# Mutating a minibinder against a Nocardia puris BetR domain-containing protein

The target is a BetR domain-containing protein from Nocardia puris.

Target sequence, possibly a single domain: MIMDPIDRSTADAVLLAIRQAGQTQKAVRVAVGIPPTTWRNRVRGIRSFRAHELVRIARHLHIPPGRFLDDLVESVR

Starting binder sequence: MEEEEEREKEKEVLREIVREALEVYRLYKAYSRKSGKNGREDHDFLIELLIYLLYRNYGYISEDLVREAEKEVIKELEKS

Here is the predicted structure of the unmutated complex.
């Protein structure tokens, strides 16, 4: 299985942000309303986070959602 | 001709991407309404959002593609 590098990078950024906020993955997925199976596929980099999911996660963690997109944006510059 | 049909399909894909970007951007702005606003940060996020969605749909990203998407954003914002 070949995973998209952006899906891996985005998943890693989300997981890091959750850890830095002192929360659990369960607390975040429940707060945003992402089912457990869907969440697993997201954080493992199998399927892309939807853009609205990233916004909702960022709001819950009180961080700017652009943080999850830094690697992609840097590659365009 | 097939060439014109392909160009029209490509434009429609781009329009759909821009519409999704604006829908998500409106969600983002609705969330930030209560906690104060940073106009520069909002602009940066719209561009980042476009880049993310373009990459997810095309499998690549380029400066030309971003510029074309920005033109479509302006057209959408000037409607109404």
């Amino acid at each position: 299985m070949i995973m998209d590098p952006i899906d891996r990078s985005t998943a890693d950024a989300v997981l890091l942000a959750i850890r830095q906020a002192g929360q659990t993955q369960k607390a975040v997925r429940v707060a945003v309303g992402i089912p457990p199976t869907t969440w697993r596929n997201r954080v493992r980099g199998i399927r892309s986070f939807r853009a609205h999911e990233l916004v909702r996660i960022a709001r819950h963690l009180h961080i700017p959602p652009g943080r999850f997109l830094d690697d992609l944006v840097e590659s365009v510059r | 001709m097939e060439e014109e049909e392909e160009r029209e399909k490509e434009k429609e894909v781009l329009r759909e991407i821009v519409r999704e970007a604006l829908e998500v951007y409106r969600l983002y702005k609705a969330y930030s309404r209560k906690s104060g606003k940073n106009g520069r940060e909002d602009h940066d996020f719209l561009i980042e959002l476009l880049i993310y969605l373009l990459y997810r749909n095309y499998g690549y990203i380029s400066e030309d593609l971003v510029r074309e998407a920005e033109k479509e954003v302006i057209k959408e914002l000037e409607k109404s």

All structures and effects on binding described here are computed, not measured.

## S32F/S62T

Is binding impaired by S32F/S62T?

Prediction: Not at all; it is enhanced. In the binder's first helix, Ser32 has no steady target contact, whereas Phe32 rests against target Ala58, Arg59 and Pro65. The ring plausibly covers nonpolar surface beyond serine's reach. Binder loop position 62 makes no lasting contact as serine or threonine, so Phe32 is the likelier contributor, though neither mutation is tested alone. This variant becomes the incumbent, the best design so far and the basis for further mutations.

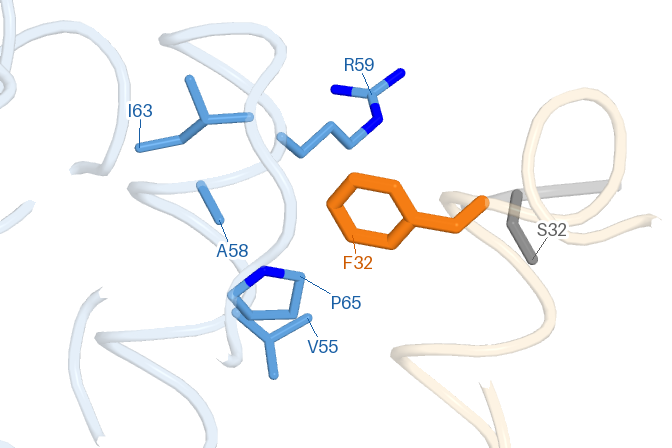
S32F beside target Val55, Ala58, Arg59, Ile63 and Pro65, with the old side chain gray, the new one orange and target residues blue. Each close-up shows one of several predicted models, with close polar atoms joined by dashes; a bond that most other predictions lack is treated as absent in the text.

## V24L/L27Y

Good or bad for binding: V24L/L27Y?

Prediction: Bad, so the incumbent stays. In the binder's first helix, Leu24 touches target Ala51 and His52 just as valine does. Binder Tyr27 keeps leucine's contact with target Val55 and hydrogen-bonds to Arg59, but gives up His52 and Arg56. Binder Tyr31 also loses its packing against target Val55 and Arg56. The larger side chains may disturb a close fit, and new polar links to target Asp4 and Asp7 apparently do not compensate.

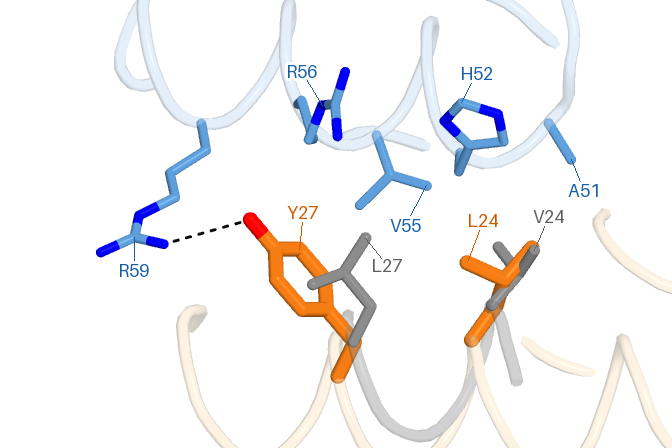
V24L/L27Y with target Ala51, His52, Val55, Arg56 and Arg59.

## F45I/Y52F

Is the F45I/Y52F variant an improvement or a regression over the incumbent?

Prediction: A large regression, and it is discarded. In the incumbent's second helix, Phe45 lies against target Val55 and Pro65, while Tyr52 contacts target Ala51, Leu54, Leu69 and Leu72 and hydrogen-bonds to the backbone of Phe49. The mutations remove one ring and the other's hydroxyl. The variant cannot be placed reliably on the target, so there are no new contacts to show which change matters.

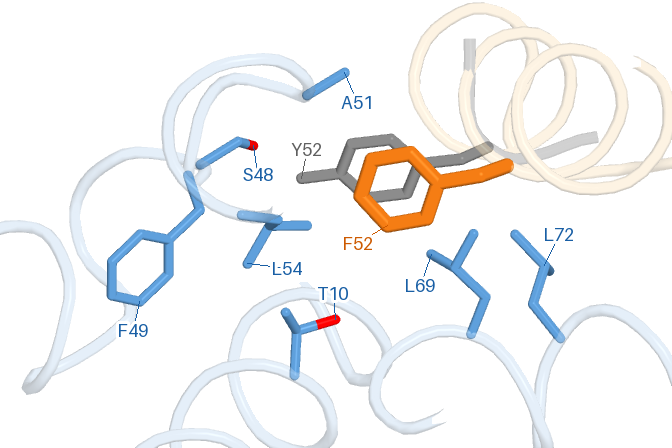
Y52F with target Thr10, Ser48, Phe49, Ala51, Leu54, Leu69 and Leu72.

## Y31L/E48K

Is Y31L/E48K bad news for binding?

Prediction: No, good news: binding rises, and both mutations are carried forward. Glu48, in the binder's second helix, sits near the like charge of target Asp70. Lys48 turns that into a salt bridge, keeps the contacts with target Leu69 and Val73, and adds Gly66. In the first helix, Leu31 gives up tyrosine's contacts with target Val55 and Arg56 but stays against Arg59, gaining a backbone hydrogen bond to it. Binder Ile51 also reaches target Val76. Replacing repulsion with attraction is a plausible explanation, though the pair shares the credit.

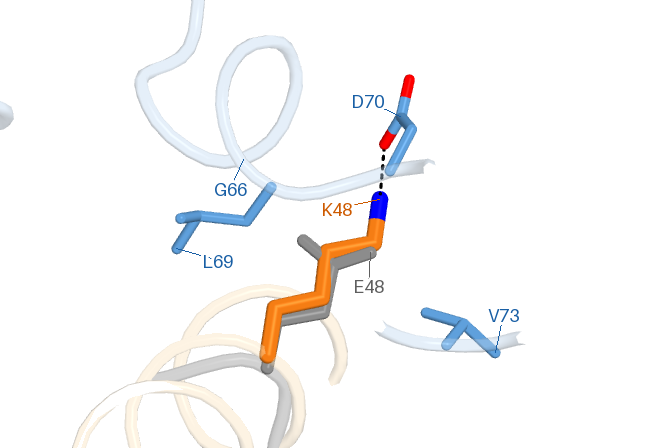
E48K with target Gly66, Leu69, Asp70 and Val73.

## Y28V/I61F

Is Y28V/I61F favourable or unfavourable for binding?

Prediction: Unfavourable, and neither mutation is kept. Val28 in the binder's first helix still meets target Val55 and Pro65, and Phe61 in the loop still meets target Val76. Nearby, binder Phe45 trades target Val55 for Leu69, while binder Lys48 and Ile51 lose target Gly66 and Val76, respectively. Changing side-chain size may unsettle the surrounding packing even when the direct partners stay the same.

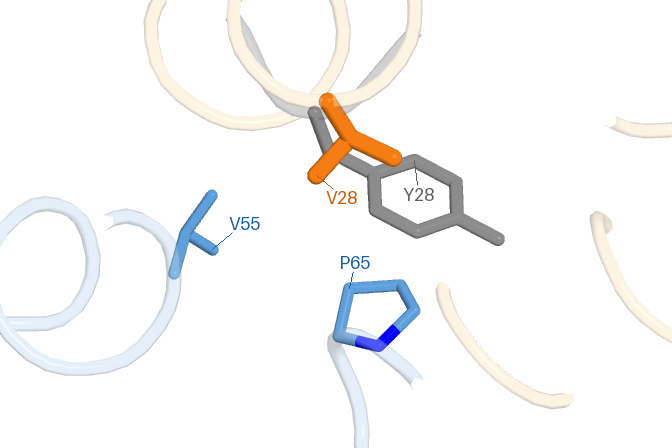
Y28V with target Val55 and Pro65.

## F45W

In which direction does F45W push binding?

Prediction: Nowhere; it stays about level, and the incumbent keeps Phe45. In the binder's second helix, tryptophan retains phenylalanine's contacts with target Val55, Pro65 and Gly66 and adds Leu69, while binder Ile51 loses target Val76. This patch seems to have room for a larger ring without rewarding it.

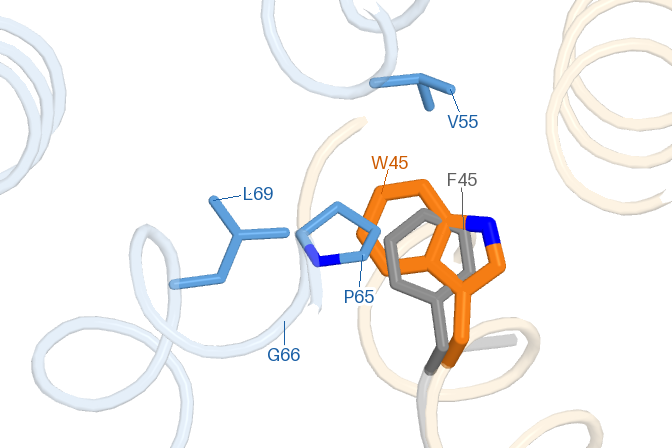
F45W with target Val55, Pro65, Gly66 and Leu69.

## E20D/E63D

Is binding impaired by E20D/E63D?

Prediction: No, it is preserved, and the incumbent stands. Glu20 in the binder's first helix only grazes target Arg50 and Ala51, as Glu63 in the third grazes target Val76 and Arg77. The shorter aspartates keep the charge but make no steady contact, suggesting that these fringe encounters contribute little.

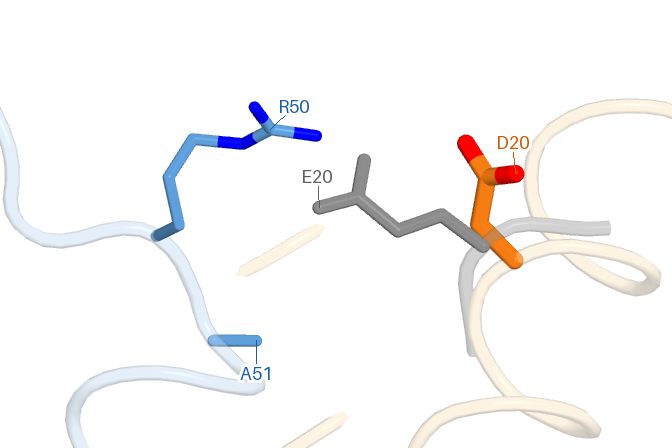
E20D with target Arg50 and Ala51.

## A69L

Good or bad for binding: A69L?

Prediction: Good, and the variant becomes the incumbent. Position 69, in the binder's third helix, has no steady target contact as alanine or leucine, so the effect appears indirect. Binder Tyr55 gains a hydrogen bond to target Asp4 and packing against Asp4 and Leu72, while binder Tyr52 and Ile61 lose target Ile6 and Val76, respectively. Leucine may fill space between the binder's helices and adjust how the second one meets the target.

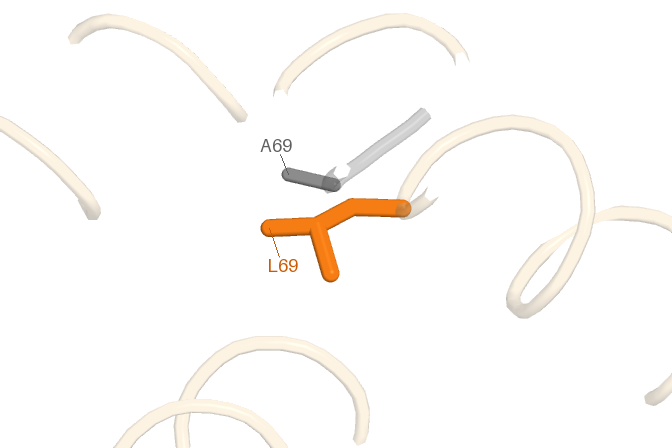
A69L, with no target residue near enough to draw.

## G36E

Is the G36E variant an improvement or a regression over the incumbent?

Prediction: Neither; it performs on par and is not adopted. Position 36, in the loop after the binder's first helix, engages the target with neither glycine nor glutamate. A salt bridge appears elsewhere, between binder Glu20 and target Arg50, without evident benefit.

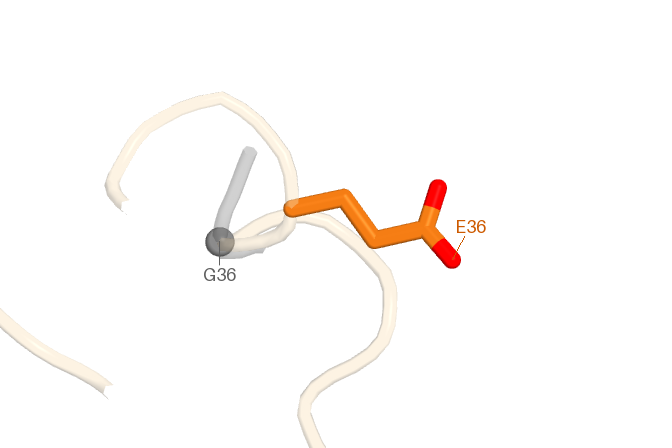
G36E, with the old binder laid onto the new pose and no target residue near enough to draw.

## L53D

Does L53D spell bad news for binding?

Prediction: Yes, binding suffers greatly, so Leu53 stays. This position in the binder's second helix only brushes target Ala51, before and after. Binder Ile51 and Tyr55 lose target Val76 and Leu72, respectively, but other contacts form around target Ser48, Phe49 and Arg50, so the interface hardly explains so large a fall. Leucine may support the binder's own core, where a charged aspartate, also a poor helix former, would be costly.

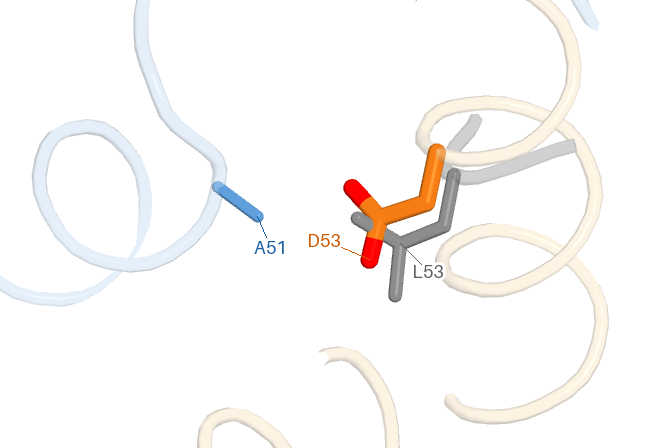
L53D with target Ala51.

## E5A/R56N

Is E5A/R56N favourable or unfavourable for binding?

Prediction: Neither; it looks neutral, and the incumbent is unchanged. Position 5 in the binder's first helix has no lasting target partner in either form. In the second helix, Arg56 leans against target Ser48, whereas Asn56 hydrogen-bonds to it. One modest interaction seems to replace another.

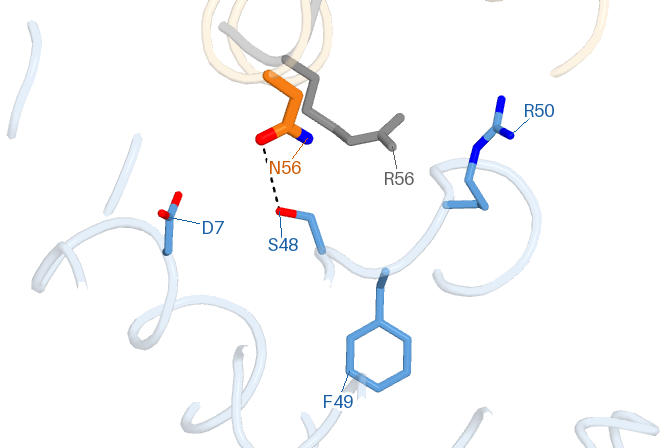
R56N with target Asp7, Ser48, Phe49 and Arg50.

## R56N

In which direction does R56N alone push binding?

Prediction: Nowhere; it stays put, as does the incumbent. Binder Asn56 again replaces packing against target Ser48 with a hydrogen bond, and binder Glu20 forms a salt bridge with target Arg50. With the mutation isolated, arginine's length and charge appear dispensable here.

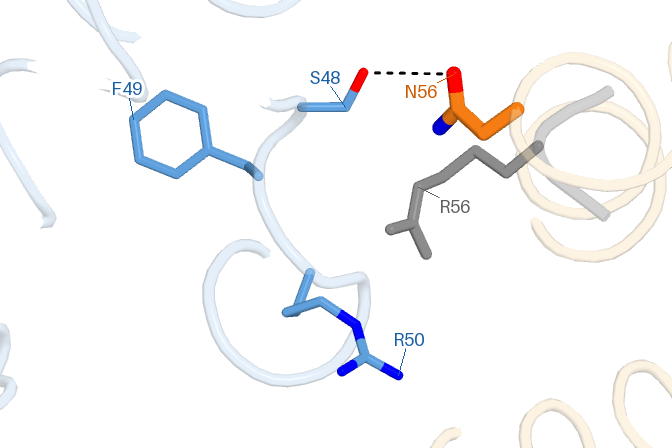
R56N with target Ser48, Phe49 and Arg50.

## R26K/Y60R

Is binding impaired by R26K/Y60R?

Prediction: Yes, severely, and the variant is dropped. Neither position 26 in the binder's first helix nor loop position 60 holds a steady target contact, before or after. Binder Ile61 even regains target Val76, so the contacts do not explain the result. Replacing an aromatic ring with a charge might destabilize the binder's fold, but the two mutations cannot be separated.

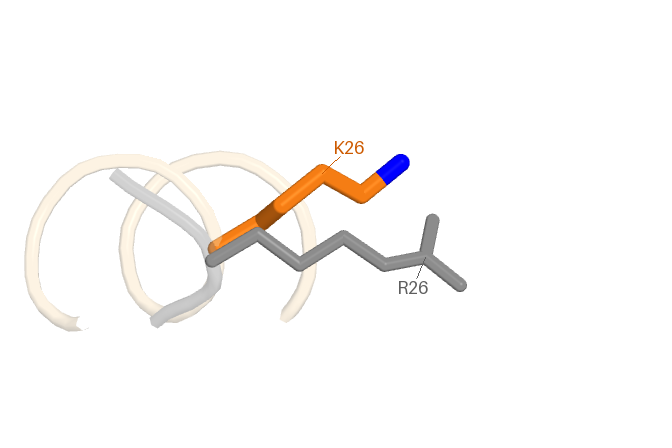
R26K, with no target residue near enough to draw.

## F45T/Y52L

Good or bad for binding: F45T/Y52L?

Prediction: Neither good nor bad, so the incumbent remains. In the binder's second helix, Thr45 loses target Val55 and Gly66 and only skims Pro65. Leu52 keeps target Ala51, Leu69 and Leu72 but loses Leu54 and the hydrogen bond to the Phe49 backbone. Binder Arg56 now bonds to that backbone and forms a salt bridge with target Asp7, while binder Glu41 meets target Pro64. These gains may compensate. Despite the steep predicted drop with F45I/Y52F, neither aromatic residue appears indispensable.

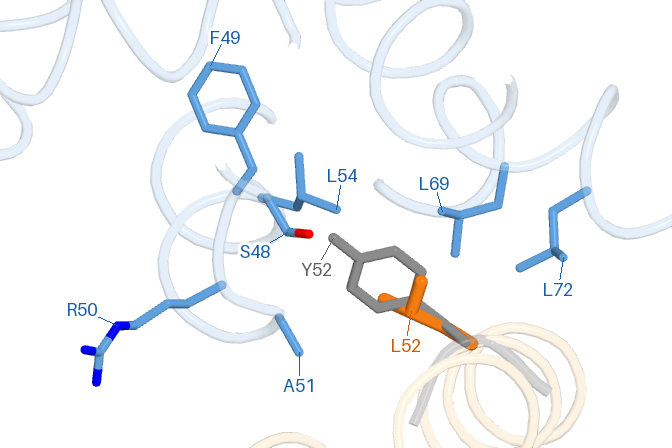
Y52L with target Ser48, Phe49, Arg50, Ala51, Leu54, Leu69 and Leu72.

## F32T/Y55L

Is the F32T/Y55L variant an improvement or a regression over the incumbent?

Prediction: A regression, and it is set aside. Thr32 in the binder's first helix loses phenylalanine's contacts with target Ala58, Arg59 and Pro65. In the second helix, Leu55 keeps target Leu72 and adds Val76, but lacks tyrosine's packing against Asp4 and Ile6 and its hydrogen bond to Asp4. Losing either ring could account for the decline.

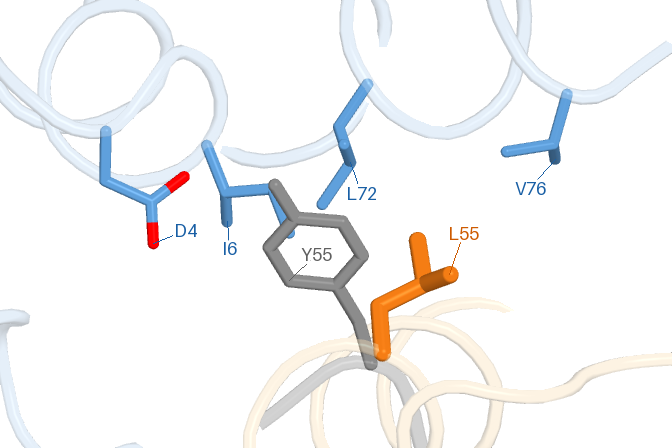
Y55L with target Asp4, Ile6, Leu72 and Val76.

## Y28E/Y55F

Is Y28E/Y55F bad news for binding?

Prediction: Yes, binding suffers badly, and both tyrosines stay. Glu28 in the binder's first helix still touches target Val55 and Pro65, but brings a charge to that nonpolar patch, and binder Phe45 loses target Val55. In the second helix, Phe55 keeps target Ile6 but loses Leu72 and Asp4, having no hydroxyl for the hydrogen bond. Both the cost of burying a charge and the missing bond may contribute.

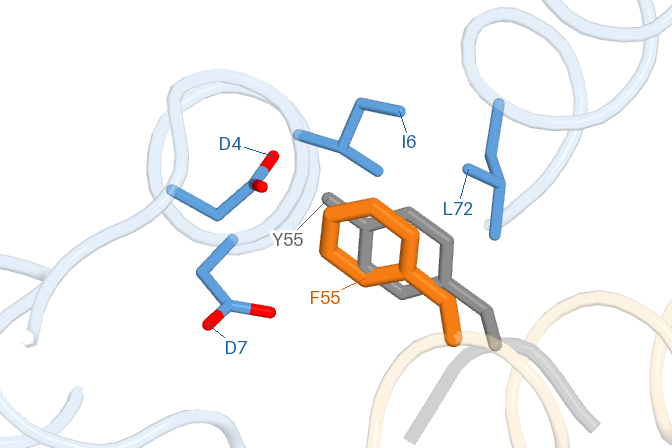
Y55F with target Asp4, Ile6, Asp7 and Leu72.

## L27Q/Y28I

Is L27Q/Y28I favourable or unfavourable for binding?

Prediction: Strongly unfavourable, so the incumbent holds. In its first helix, Leu27 lies against target His52, Val55 and Arg56, and Tyr28 against target Val55 and Pro65. The variant has no dependable modelled placement, so its contacts are unknown. A polar glutamine beside a smaller, branched isoleucine may cover the surface around target Val55 poorly.

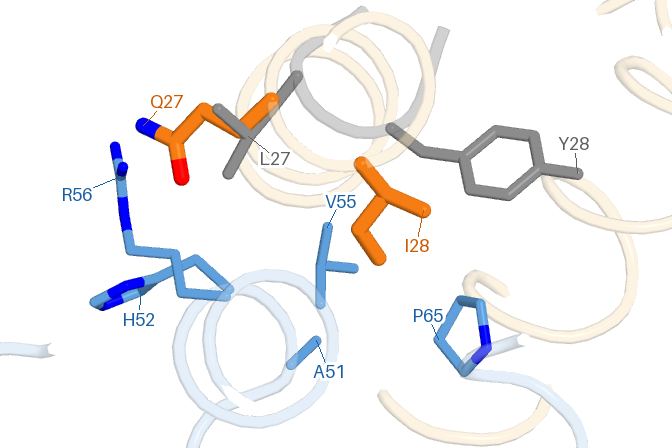
L27Q/Y28I laid onto the earlier design's pose, with target Ala51, His52, Val55, Arg56 and Pro65.

## F32L/I51T

In which direction does F32L/I51T push binding?

Prediction: Downward, and neither mutation is kept. Leu32 in the binder's first helix retains phenylalanine's partners, target Ala58, Arg59 and Pro65. In the second helix, Ile51 spans target Leu72, Val73 and Val76, whereas Thr51 reaches only Leu72, although binder Ile61 picks up target Val76. Small, polar threonine probably suits this hydrophobic stretch less well, but losing the ring at position 32 may also matter.

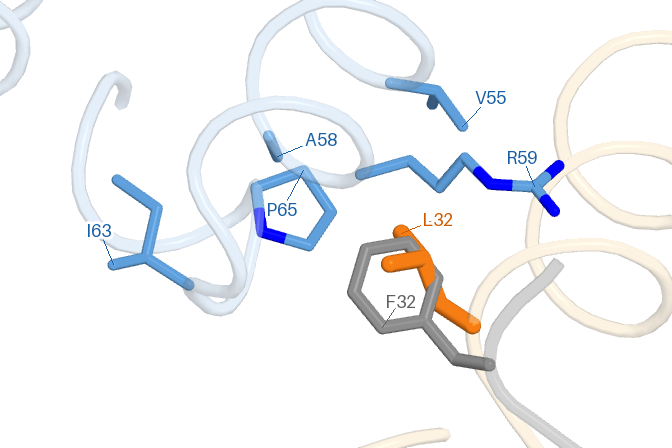
F32L with target Val55, Ala58, Arg59, Ile63 and Pro65.

## Y31L/S32F/E48K/S62T/A69L

The best design overall is the incumbent established by A69L, which also carries S32F/S62T and Y31L/E48K. Its interface is modelled with confidence, and its predicted binding is far better than that of the starting design.

Final binder sequence: MEEEEEREKEKEVLREIVREALEVYRLYKALFRKSGKNGREDHDFLIKLLIYLLYRNYGYITEDLVRELEKEVIKELEKS

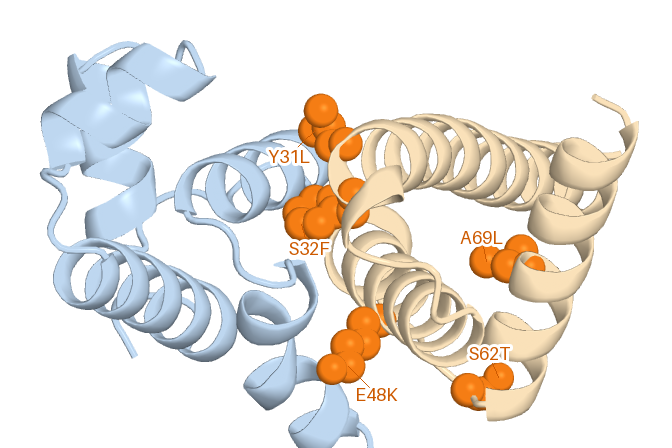
The whole final complex, with the target pale blue, the binder pale orange and side chains that differ from the start as orange spheres.

## What does this target want from a binder?

The predictions favour a broad hydrophobic face on two helices, with polar partners for the target's acidic residues. On the binder's first helix, Val24, Leu27, Tyr28 and Phe32 cover target Ala51, His52, Val55, Ala58 and Pro65. Modest aliphatic side chains appear to suit positions 24 and 27, and aromatic rings 28 and 32, although this evidence comes from paired mutations.

On the second helix, the favoured arrangement has a positive Lys48 beside target Asp70, a nonpolar Ile51 against target Leu72, Val73 and Val76, and Tyr55 offering its hydroxyl to target Asp4. Binder Phe45 and Tyr52 also carry the interface, but their replacements depend on context: F45W and F45T/Y52L are tolerated, while F45I/Y52F is not. Binder position 56 accepts arginine or asparagine.

Away from the main contacts, the predictions favour leucine at binder positions 53 and 69, and leaving the Arg26 and Tyr60 pair intact. They argue against aspartate at binder position 53 and, less directly, against an acid facing target Asp70, extra bulk at binder positions 24 and 27 together, and small polar or charged replacements for the binder's Leu27, Tyr28, Phe32 and Ile51.